# Substitutions in a minibinder against ribosomal RNA small subunit methyltransferase G

Our target is ribosomal RNA small subunit methyltransferase G, from Actinomycetes.

Target sequence: MFEDRLPVIRRYADLLAGPGTQRGLLGPREVERIWDRHLLNCGVLAPAIAARSTVCDVGSGAGLPGIVVAIARPDLRLTLLEPLLRRAEFLSEAVDVLELSNVEVVRSRAEDHSGAYDVVTARAVAPLSRLARVALGLCRPGGSVLAMKGERAAAELDEARPELAKLGVVESAIERLGEGLVPIPTTVVRLVAGEPKRRRPPGQGRNRRGGSGSARGV

Starting binder: MSEEARRLARNAKDPELLVAFILRWAYLKGLEEIARAEGKPSEELRRKVEEARRDVEKYLRLFEEEQRQ

A model of the two together, with the target as the first chain:
């Protein structure tokens, strides 16, 4: 079983380094870091997802983290969401070549897609508040957003708190995944979705304090 | 370490192998989570998960030692 995963991830690495780079999905610096950064740091995300979850990978791009998670966790059902034609075509080709029966590719903007996923993943440079607006709309109530972030994760979370409250987030935390297992742990902002809310500016909305206010590290 | 992990570890300088160890650990963790969700936790599976984790930790140490060279 483990050996079946190694040939699959090697083929994915080859797709990233070859067609993925030729089509501009990865720059030259990223190609040099496929194994020791991209695949490694996406891999530690997989154990953070509950059994048999439905997962939407928003703005999947070249398939990171979505394809890595799908390879590691055959029990999960992945939707790779990508609006750009060339990227969605690469993802569809990769899923076919890798024979990933637990993955579908959907060419759509997140704002135009409908779903209620257990987990929404993203690896993006976009500010957390912008990511949250699209990702929380794809979560079922009680579902989670797992956003891979860099060193500014805490600052971004603090800056986004007013927007996260408007979006109905009931819990937020920063998690470091792979501590002691990879050279540089993966920093993830986890958001837990509550009931969907339609924040109305003129009505003042709510005057209740956002009760939790706590950023809990687990 | 498992027999497979020892075979892989003979190439201690290879970041592919660190990824392979991580994916093996993640896969076994996934099986453990399924067993727990079904109310059927498995001691054998728990031991395999722990072994896989230790294999990652050992290989990471070797990998980092070679990088300092």
């Amino acid at each position: 079983m483990f050996e079946d995963r190694l040939p699959v991830i090697r083929r994915y690495a080859d797709l990233l380094a070859g067609p993925g780079t030729q089509r501009g999905l990865l720059g030259p610096r990223e190609v040099e870091r496929i194994w020791d950064r991209h695949l490694l740091n996406c891999g530690v995300l997989a154990p953070a997802i509950a059994a048999r979850s439905t997962v939407c990978d928003v703005g999947s791009g070249a398939g990171l983290p979505g394809i890595v998670v799908a390879i590691a966790r055959p029990d999960l059902r992945l939707t790779l969401l990508e609006p750009l034609l060339r990227r969605a075509e690469f993802l569809s080709e990769a899923v076919d070549v890798l024979e990933l029966s637990n993955v579908e590719v959907v060419r759509s903007r997140a704002e135009d897609h409908s779903g209620a996923y257990d987990v929404v993943t993203a690896r993006a440079v976009a500010p957390l508040s912008r990511l949250a607006r699209v990702a929380l709309g794809l979560c079922r109530p009680g579902g989670s957003v797992l956003a891979m972030k860099g060193e500014r994760a805490a600052a971004e979370l603090d800056e986004a708190r007013p927007e996260l409250a408007k979006l109905g987030v009931v819990e937020s935390a920063i998690e470091r995944l792979g501590e002691g297992l990879v050279p540089i742990p993966t920093t993830v902002v986890r958001l837990v979705a509550g009931e969907p809310k339609r924040r109305r500016p003129p009505g003042q909305g709510r005057n209740r304090r956002g009760g939790s206010g706590s950023a809990r590290g687990v | 370490m498992s027999e497979e992990a020892r075979r892989l570890a003979r190439n201690a300088k290879d970041p592919e192998l660190l990824v392979a160890f991580i994916l093996r650990w993640a896969y076994l963790k996934g099986l453990e989570e399924i067993a727990r969700a079904e109310g059927k936790p498995s001691e054998e599976l728990r031991r395999k998960v722990e072994e896989a984790r230790r294999d990652v930790e050992k290989y990471l140490r070797l990998f980092e030692e070679e990088q300092r060279q």

Every structure and outcome here is a model's prediction, and none has been tested experimentally.

## Trial 1

We begin in the binder's third helix, changing Gln67 to Ala. Predicted binding is essentially unchanged, so the starting design remains our best so far, the incumbent. Neither side chain makes lasting contact with the target, which probably explains the indifference.

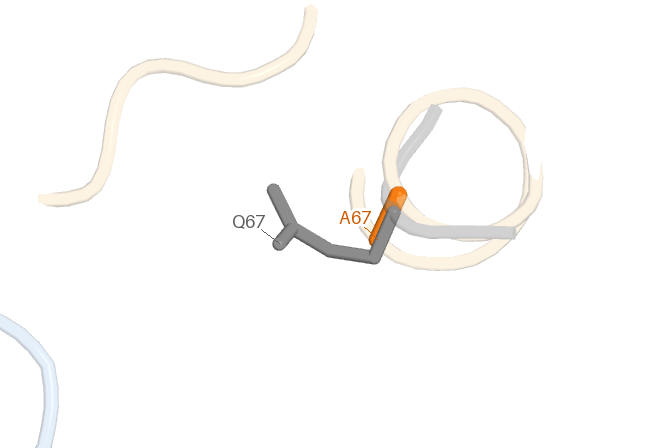
Gln67 to Ala, with the old side chain gray and the new one orange; target residues, blue in these close-ups, are too distant to appear here. Dashes in these pictures mark polar contacts in a single prediction; a bond that most other predictions lack is treated as absent in the text.

## Trial 2

Next come Glu4 to Ile in the first helix and Tyr27 to Trp in the second. The pair scores level with the incumbent and is set aside. Ile4 removes a negative charge near the target's Glu3, but gives up contact with its Phe2. Trp27 keeps the target's Pro74 and reaches its Met1, while the binder's Ala20 leaves the target's Leu6. Gains and losses may cancel.

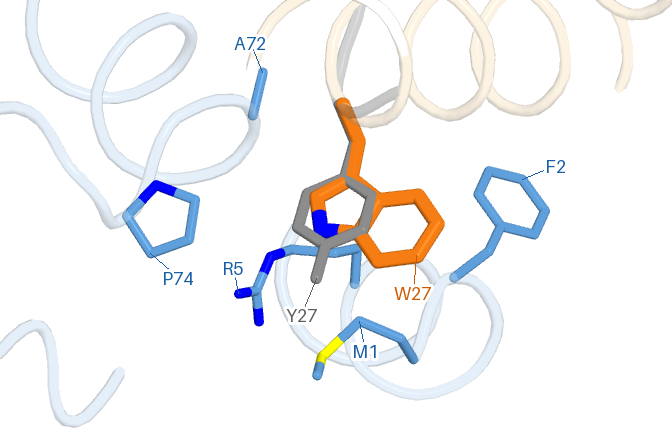
Tyr27 to Trp, with target residues Met1, Phe2, Arg5, Ala72 and Pro74.

## Trial 3

Now we shrink two side chains in the third helix, Val56 to Ala and Phe63 to Gly. The design ranks about the same, and the incumbent stays. Ala56 only grazes the target's Leu181, where valine rested, and Gly63 gives up the target's Pro183. Both hydrophobic contacts seem dispensable.

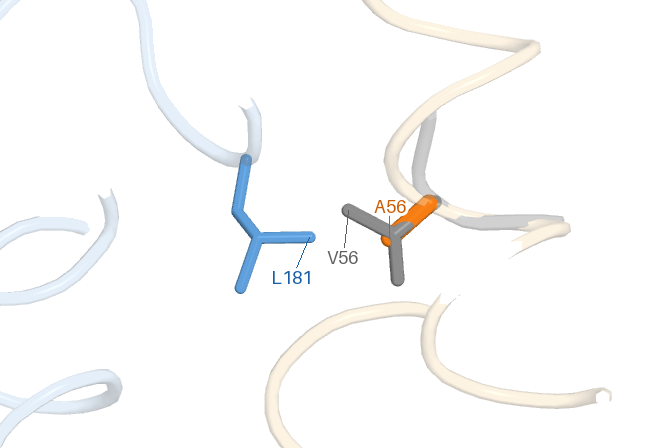
Val56 to Ala, beside the target's Leu181.

## Trial 4

Here we combine Pro15 to Gly in the second helix with Phe63 to Trp in the third. Predicted binding holds steady, and neither is adopted. Proline lay against the target's Trp35 and Asp36, whereas glycine just brushes Trp35. Trp63 keeps the target's Pro183 and adds Asp36. That might be compensation, although position 63 also tolerated losing its side chain.

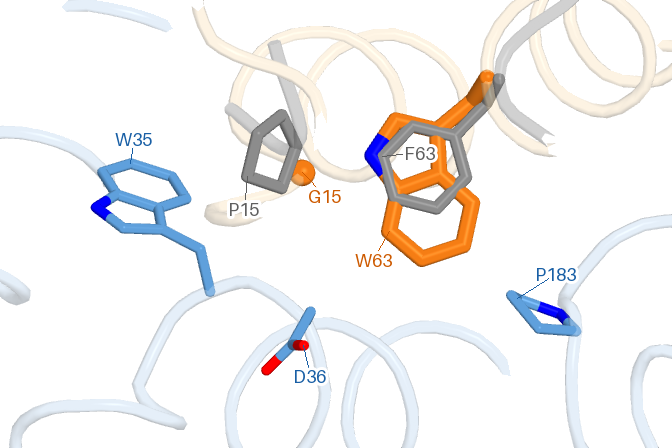
Phe63 to Trp and Pro15 to Gly, with target residues Trp35, Asp36 and Pro183.

## Trial 5

Take two leucines: Leu18 to Val in the second helix, and Leu60 to Ile in the third. By the model, this design is less likely to bind, so we discard it. Leu18 met the target's Leu40 and Pro183, but valine hardly reaches Leu40. Leu60 lay along the target's loop from Gly180 to Pro183, and isoleucine retains only Pro183. The binder's Ile22 also loses the target's Leu181.

New contacts further along the second helix apparently cannot compensate. Side chains that branch near the backbone may fit this patch poorly, though we cannot say which substitution matters more.

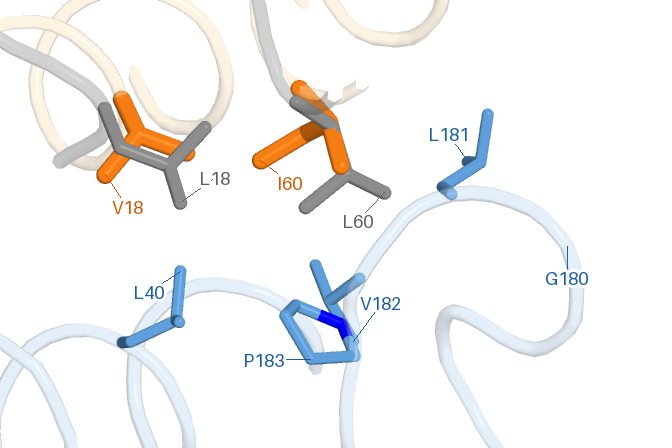
Leu60 to Ile and Leu18 to Val, with the target's Leu40 and Gly180 through Pro183.

## Trial 6

In the middle of the second helix, we change Arg24 to Phe. Predicted binding is improved, and this becomes the incumbent. Arginine lay against the target's Phe2, and phenylalanine meets both Phe2 and Arg5. Removing a positive charge near that target arginine plausibly helps.

Contacts shift elsewhere too. The binder's Met1 and Arg6 take over from its Arg53 and Val56 against the target's Leu181, and its Arg10 gains a hydrogen bond to the backbone of the target's Gly180. The benefit may therefore be partly indirect.

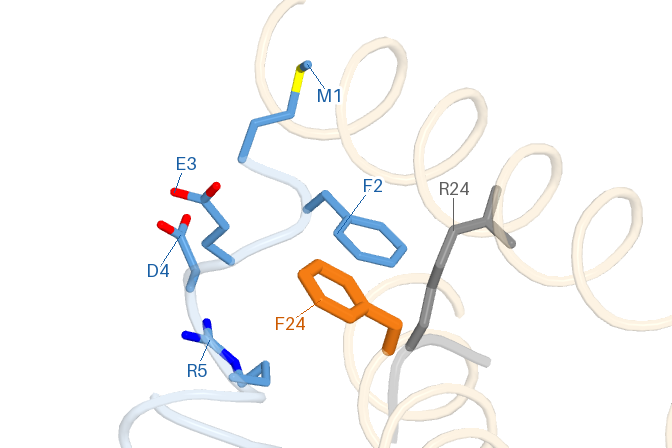
Arg24 to Phe, with target residues Met1 through Arg5.

## Trial 7

With Phe24 in place, we try Arg6 to Tyr in the first helix. It ranks alongside the incumbent, which we keep. Arginine touched the target's Leu181 and hydrogen-bonded to the backbone of its Glu179. Tyrosine loses that bond but rests on Gly180 and Leu181, while the binder's Arg10 loses its bond to Gly180. Aromatic packing may offset the missing bonds.

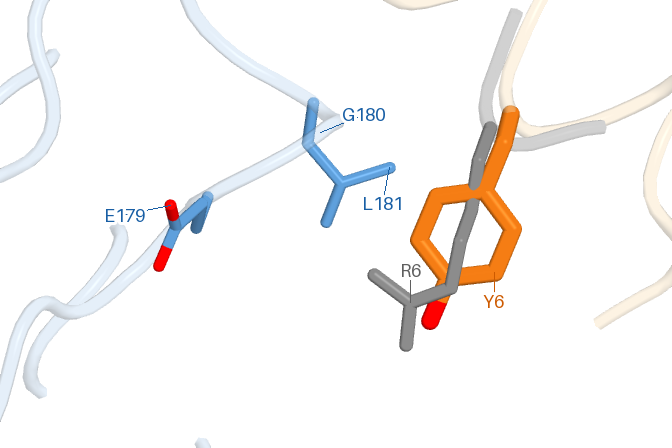
Arg6 to Tyr, with target residues Glu179, Gly180 and Leu181.

## Trial 8

Back in the third helix, we change Asp55 to Phe. The model finds it about as likely to bind, so the incumbent stands. The side chain trades the target's Phe2 for its neighbor Glu3. Simply removing the charge and adding a ring seems to bring no net benefit.

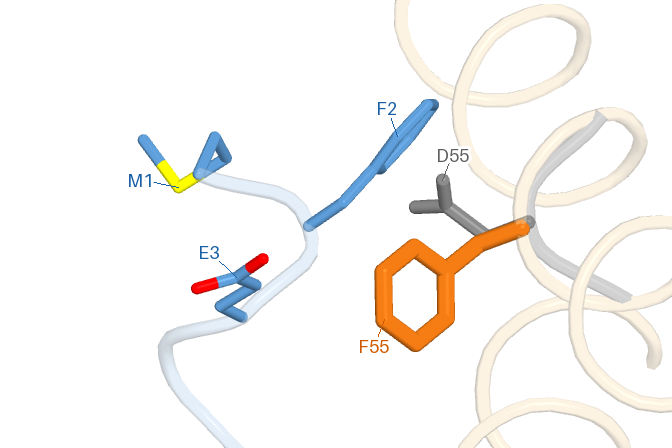
Asp55 to Phe, with target residues Met1, Phe2 and Glu3.

## Trial 9

Consider Glu16 to Trp in the second helix, with Tyr59 to Met in the third. We expect a weaker binder, and drop both. Glutamate formed a salt bridge with the target's Arg10 and touched its Trp35. Tryptophan touches both and adds the target's Leu6, but cannot pair charges. Met59 meets the target's Phe2, as tyrosine did. The lost salt bridge is the likelier cause, though it is not tested alone.

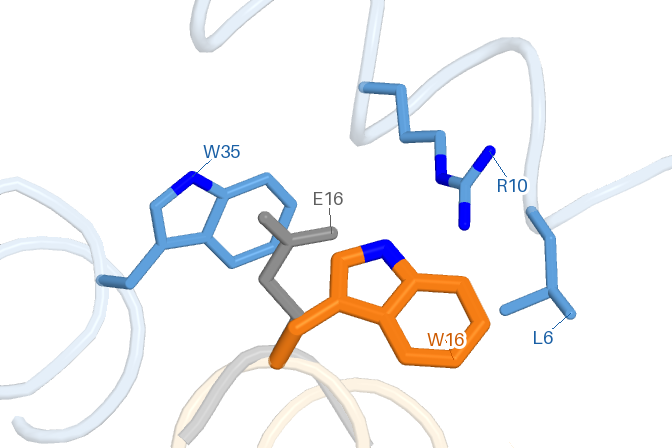
Glu16 to Trp, with target residues Leu6, Arg10 and Trp35.

## Trial 10

This trial pairs Arg6 to Asn in the first helix with Ala26 to Val in the second. It scores below the incumbent and is not kept. Asn6 loses the bond to the target's Glu179 and only skims its Gly180 and Leu181, lacking the packing that tyrosine offered. Val26 keeps alanine's partners on the target, Ala46 and Pro47, and adds Ala72 and Arg73. Those additions could reflect crowding, and either substitution might be responsible.

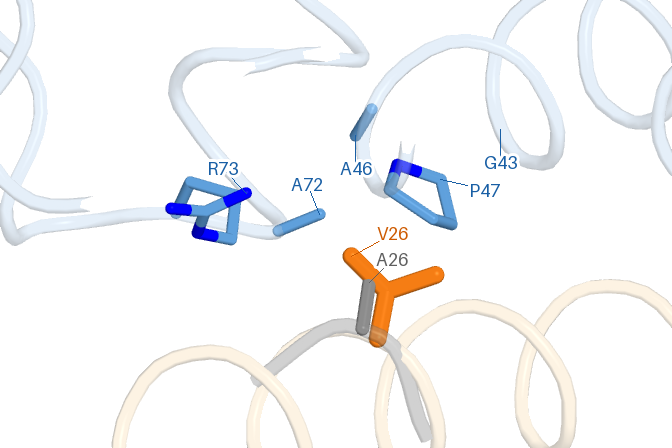
Ala26 to Val, with target residues Gly43, Ala46, Pro47, Ala72 and Arg73.

## Trial 11

Both substitutions now fall in the second helix: Val19 to Met and Glu33 to Tyr. Predicted binding is sharply reduced, and the incumbent stays. Valine sat among the target's Trp35, Leu39 and Leu40. Methionine keeps these and reaches its Ile9, but the binder's Pro15 comes away from Trp35 and Asp36, suggesting that the longer side chain displaces the helix. Tyr33 still touches the target's Ala51, yet loses Ala50 and glutamate's hydrogen bond to the Ala51 backbone. Both may contribute.

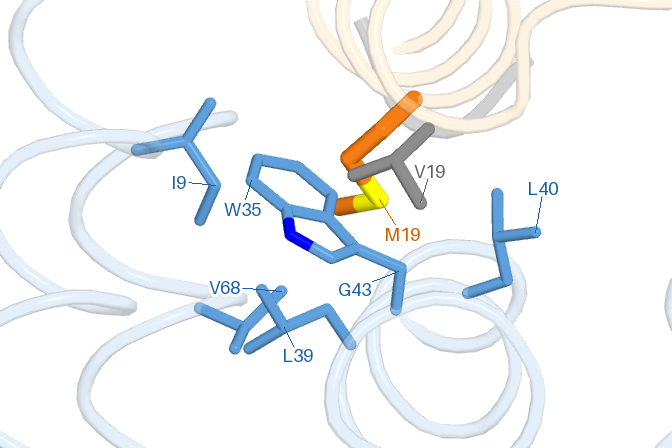
Val19 to Met, with target residues Ile9, Trp35, Leu39, Leu40, Gly43 and Val68.

## Trial 12

We return to the second helix for Tyr27 to Gln. Predicted binding is unchanged, and tyrosine stays. The ring lay against the target's Arg5 and Pro74, whereas glutamine makes a hydrogen bond to Arg5. An aromatic side chain appears to be optional here.

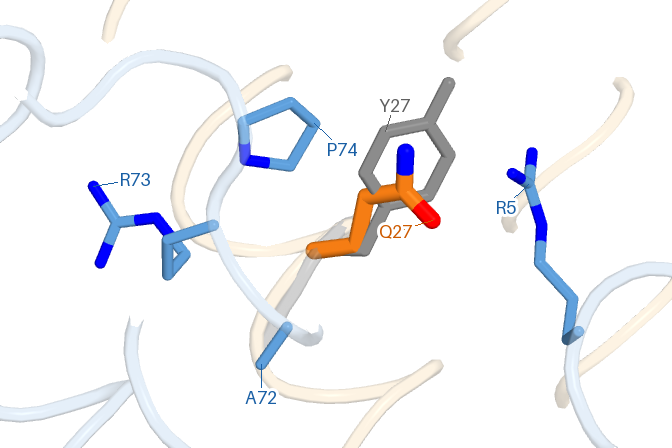
Tyr27 to Gln, with target residues Arg5, Ala72, Arg73 and Pro74.

## Trial 13

Late in the second helix, we change Glu33 to Met and Ile34 to Arg. The design ranks lower, so neither is carried forward. Met33 touches the target's Ile49 and Ala50 but, like tyrosine, loses the bond to its Ala51. Isoleucine nestled against the target's Ala51, Arg52 and Asp75, while Arg34 keeps only Arg52, bringing like charges together. Repulsion and the missing bond are both plausible costs.

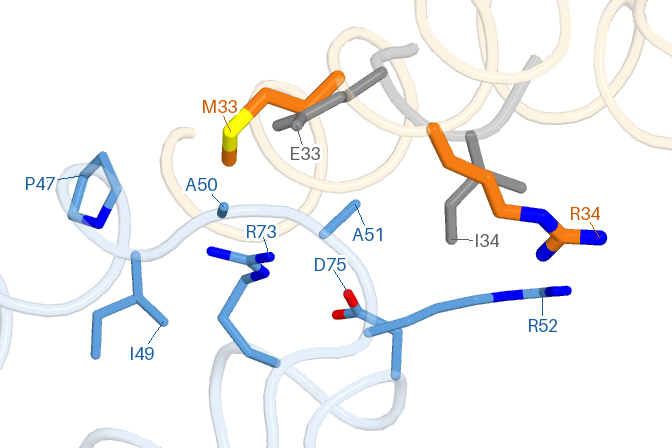
Glu33 to Met and Ile34 to Arg, with target residues including Ile49 through Arg52 and Asp75.

## Trial 14

Now we combine Phe24 to Asn in the second helix with Asp55 to Ile in the third. This is expected to be a stronger binder, and it becomes the incumbent. Asn24 leaves the target's Phe2 and hydrogen-bonds to its Asp4 and the backbone of its Arg5. Ile55 also leaves Phe2, settling against the target's Glu3 and Asp4, where aspartate would presumably be repelled.

The binder's Leu23 gains the target's Arg5 and Gly43, and its Tyr27 bonds to Glu3. Neutral side chains seem to suit this charged stretch, but we cannot divide the credit between the substitutions.

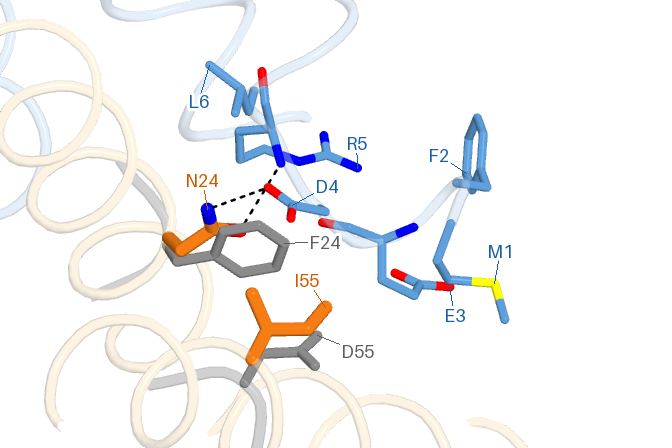
Phe24 to Asn and Asp55 to Ile, with target residues Met1 through Leu6.

## Trial 15

On that new incumbent, we make Tyr27 to Phe in the second helix. It scores about the same and is not adopted. Without the hydroxyl, the ring loses its hydrogen bond and contact with the target's Glu3, while keeping its Arg5 and Pro74. That bond seems to add little.

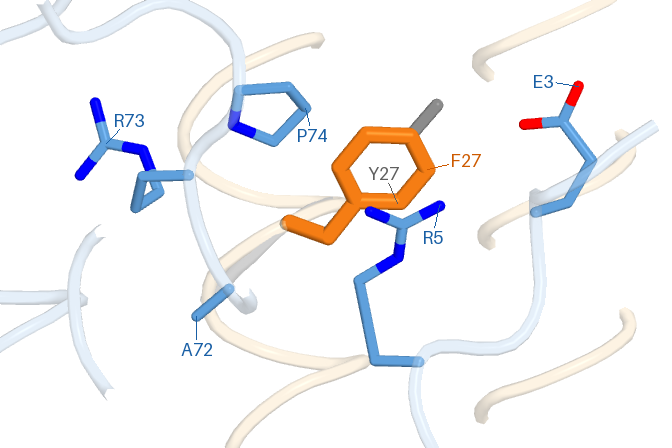
Tyr27 to Phe, with target residues Glu3, Arg5, Ala72, Arg73 and Pro74.

## What this target wants

The best design comes from trial 14 and differs from the start by Arg24 to Asn and Asp55 to Ile. It ranks far above the starting design, with a confidently predicted interface.

Final binder: MSEEARRLARNAKDPELLVAFILNWAYLKGLEEIARAEGKPSEELRRKVEEARRIVEKYLRLFEEEQRQ

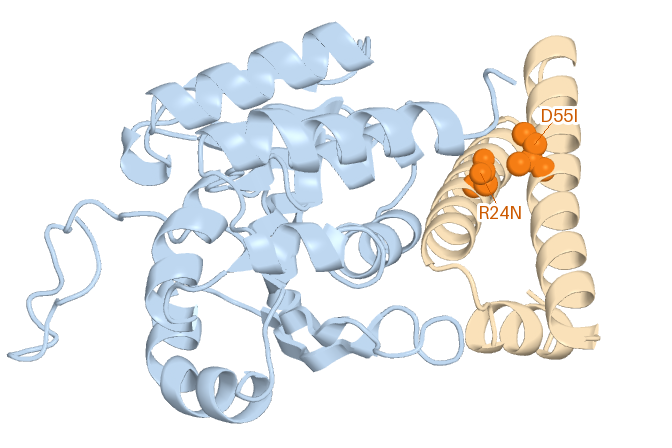
The final complex, with the target pale blue, the binder pale orange and the side chains that differ from the start as orange spheres.

The predictions favor a hydrophobic face on the binder's second helix. Leu18, Val19, Ile22, Leu23, Trp25 and Ala26 cover a target surface that includes Trp35, Leu39, Leu40, Pro47 and Leu181. Polar anchors flank it: the binder's Glu16 and Glu38 pair with the target's Arg10 and Arg52, respectively, and the binder's Glu33 bonds to the backbone of the target's Ala51. Facing the target's Glu3, Asp4 and Arg5, the model prefers neutral side chains, best of all Asn24 together with Ile55.

Binder positions 27, 63 and 67 look forgiving, and position 6 accepts arginine or tyrosine. The predictions argue against enlarging Val19 or Ala26, replacing Leu18 or Leu60 with valine or isoleucine, removing Glu16 or Glu33, or placing a positive charge at 34. Each of those warnings comes from paired substitutions, so the individual costs remain uncertain.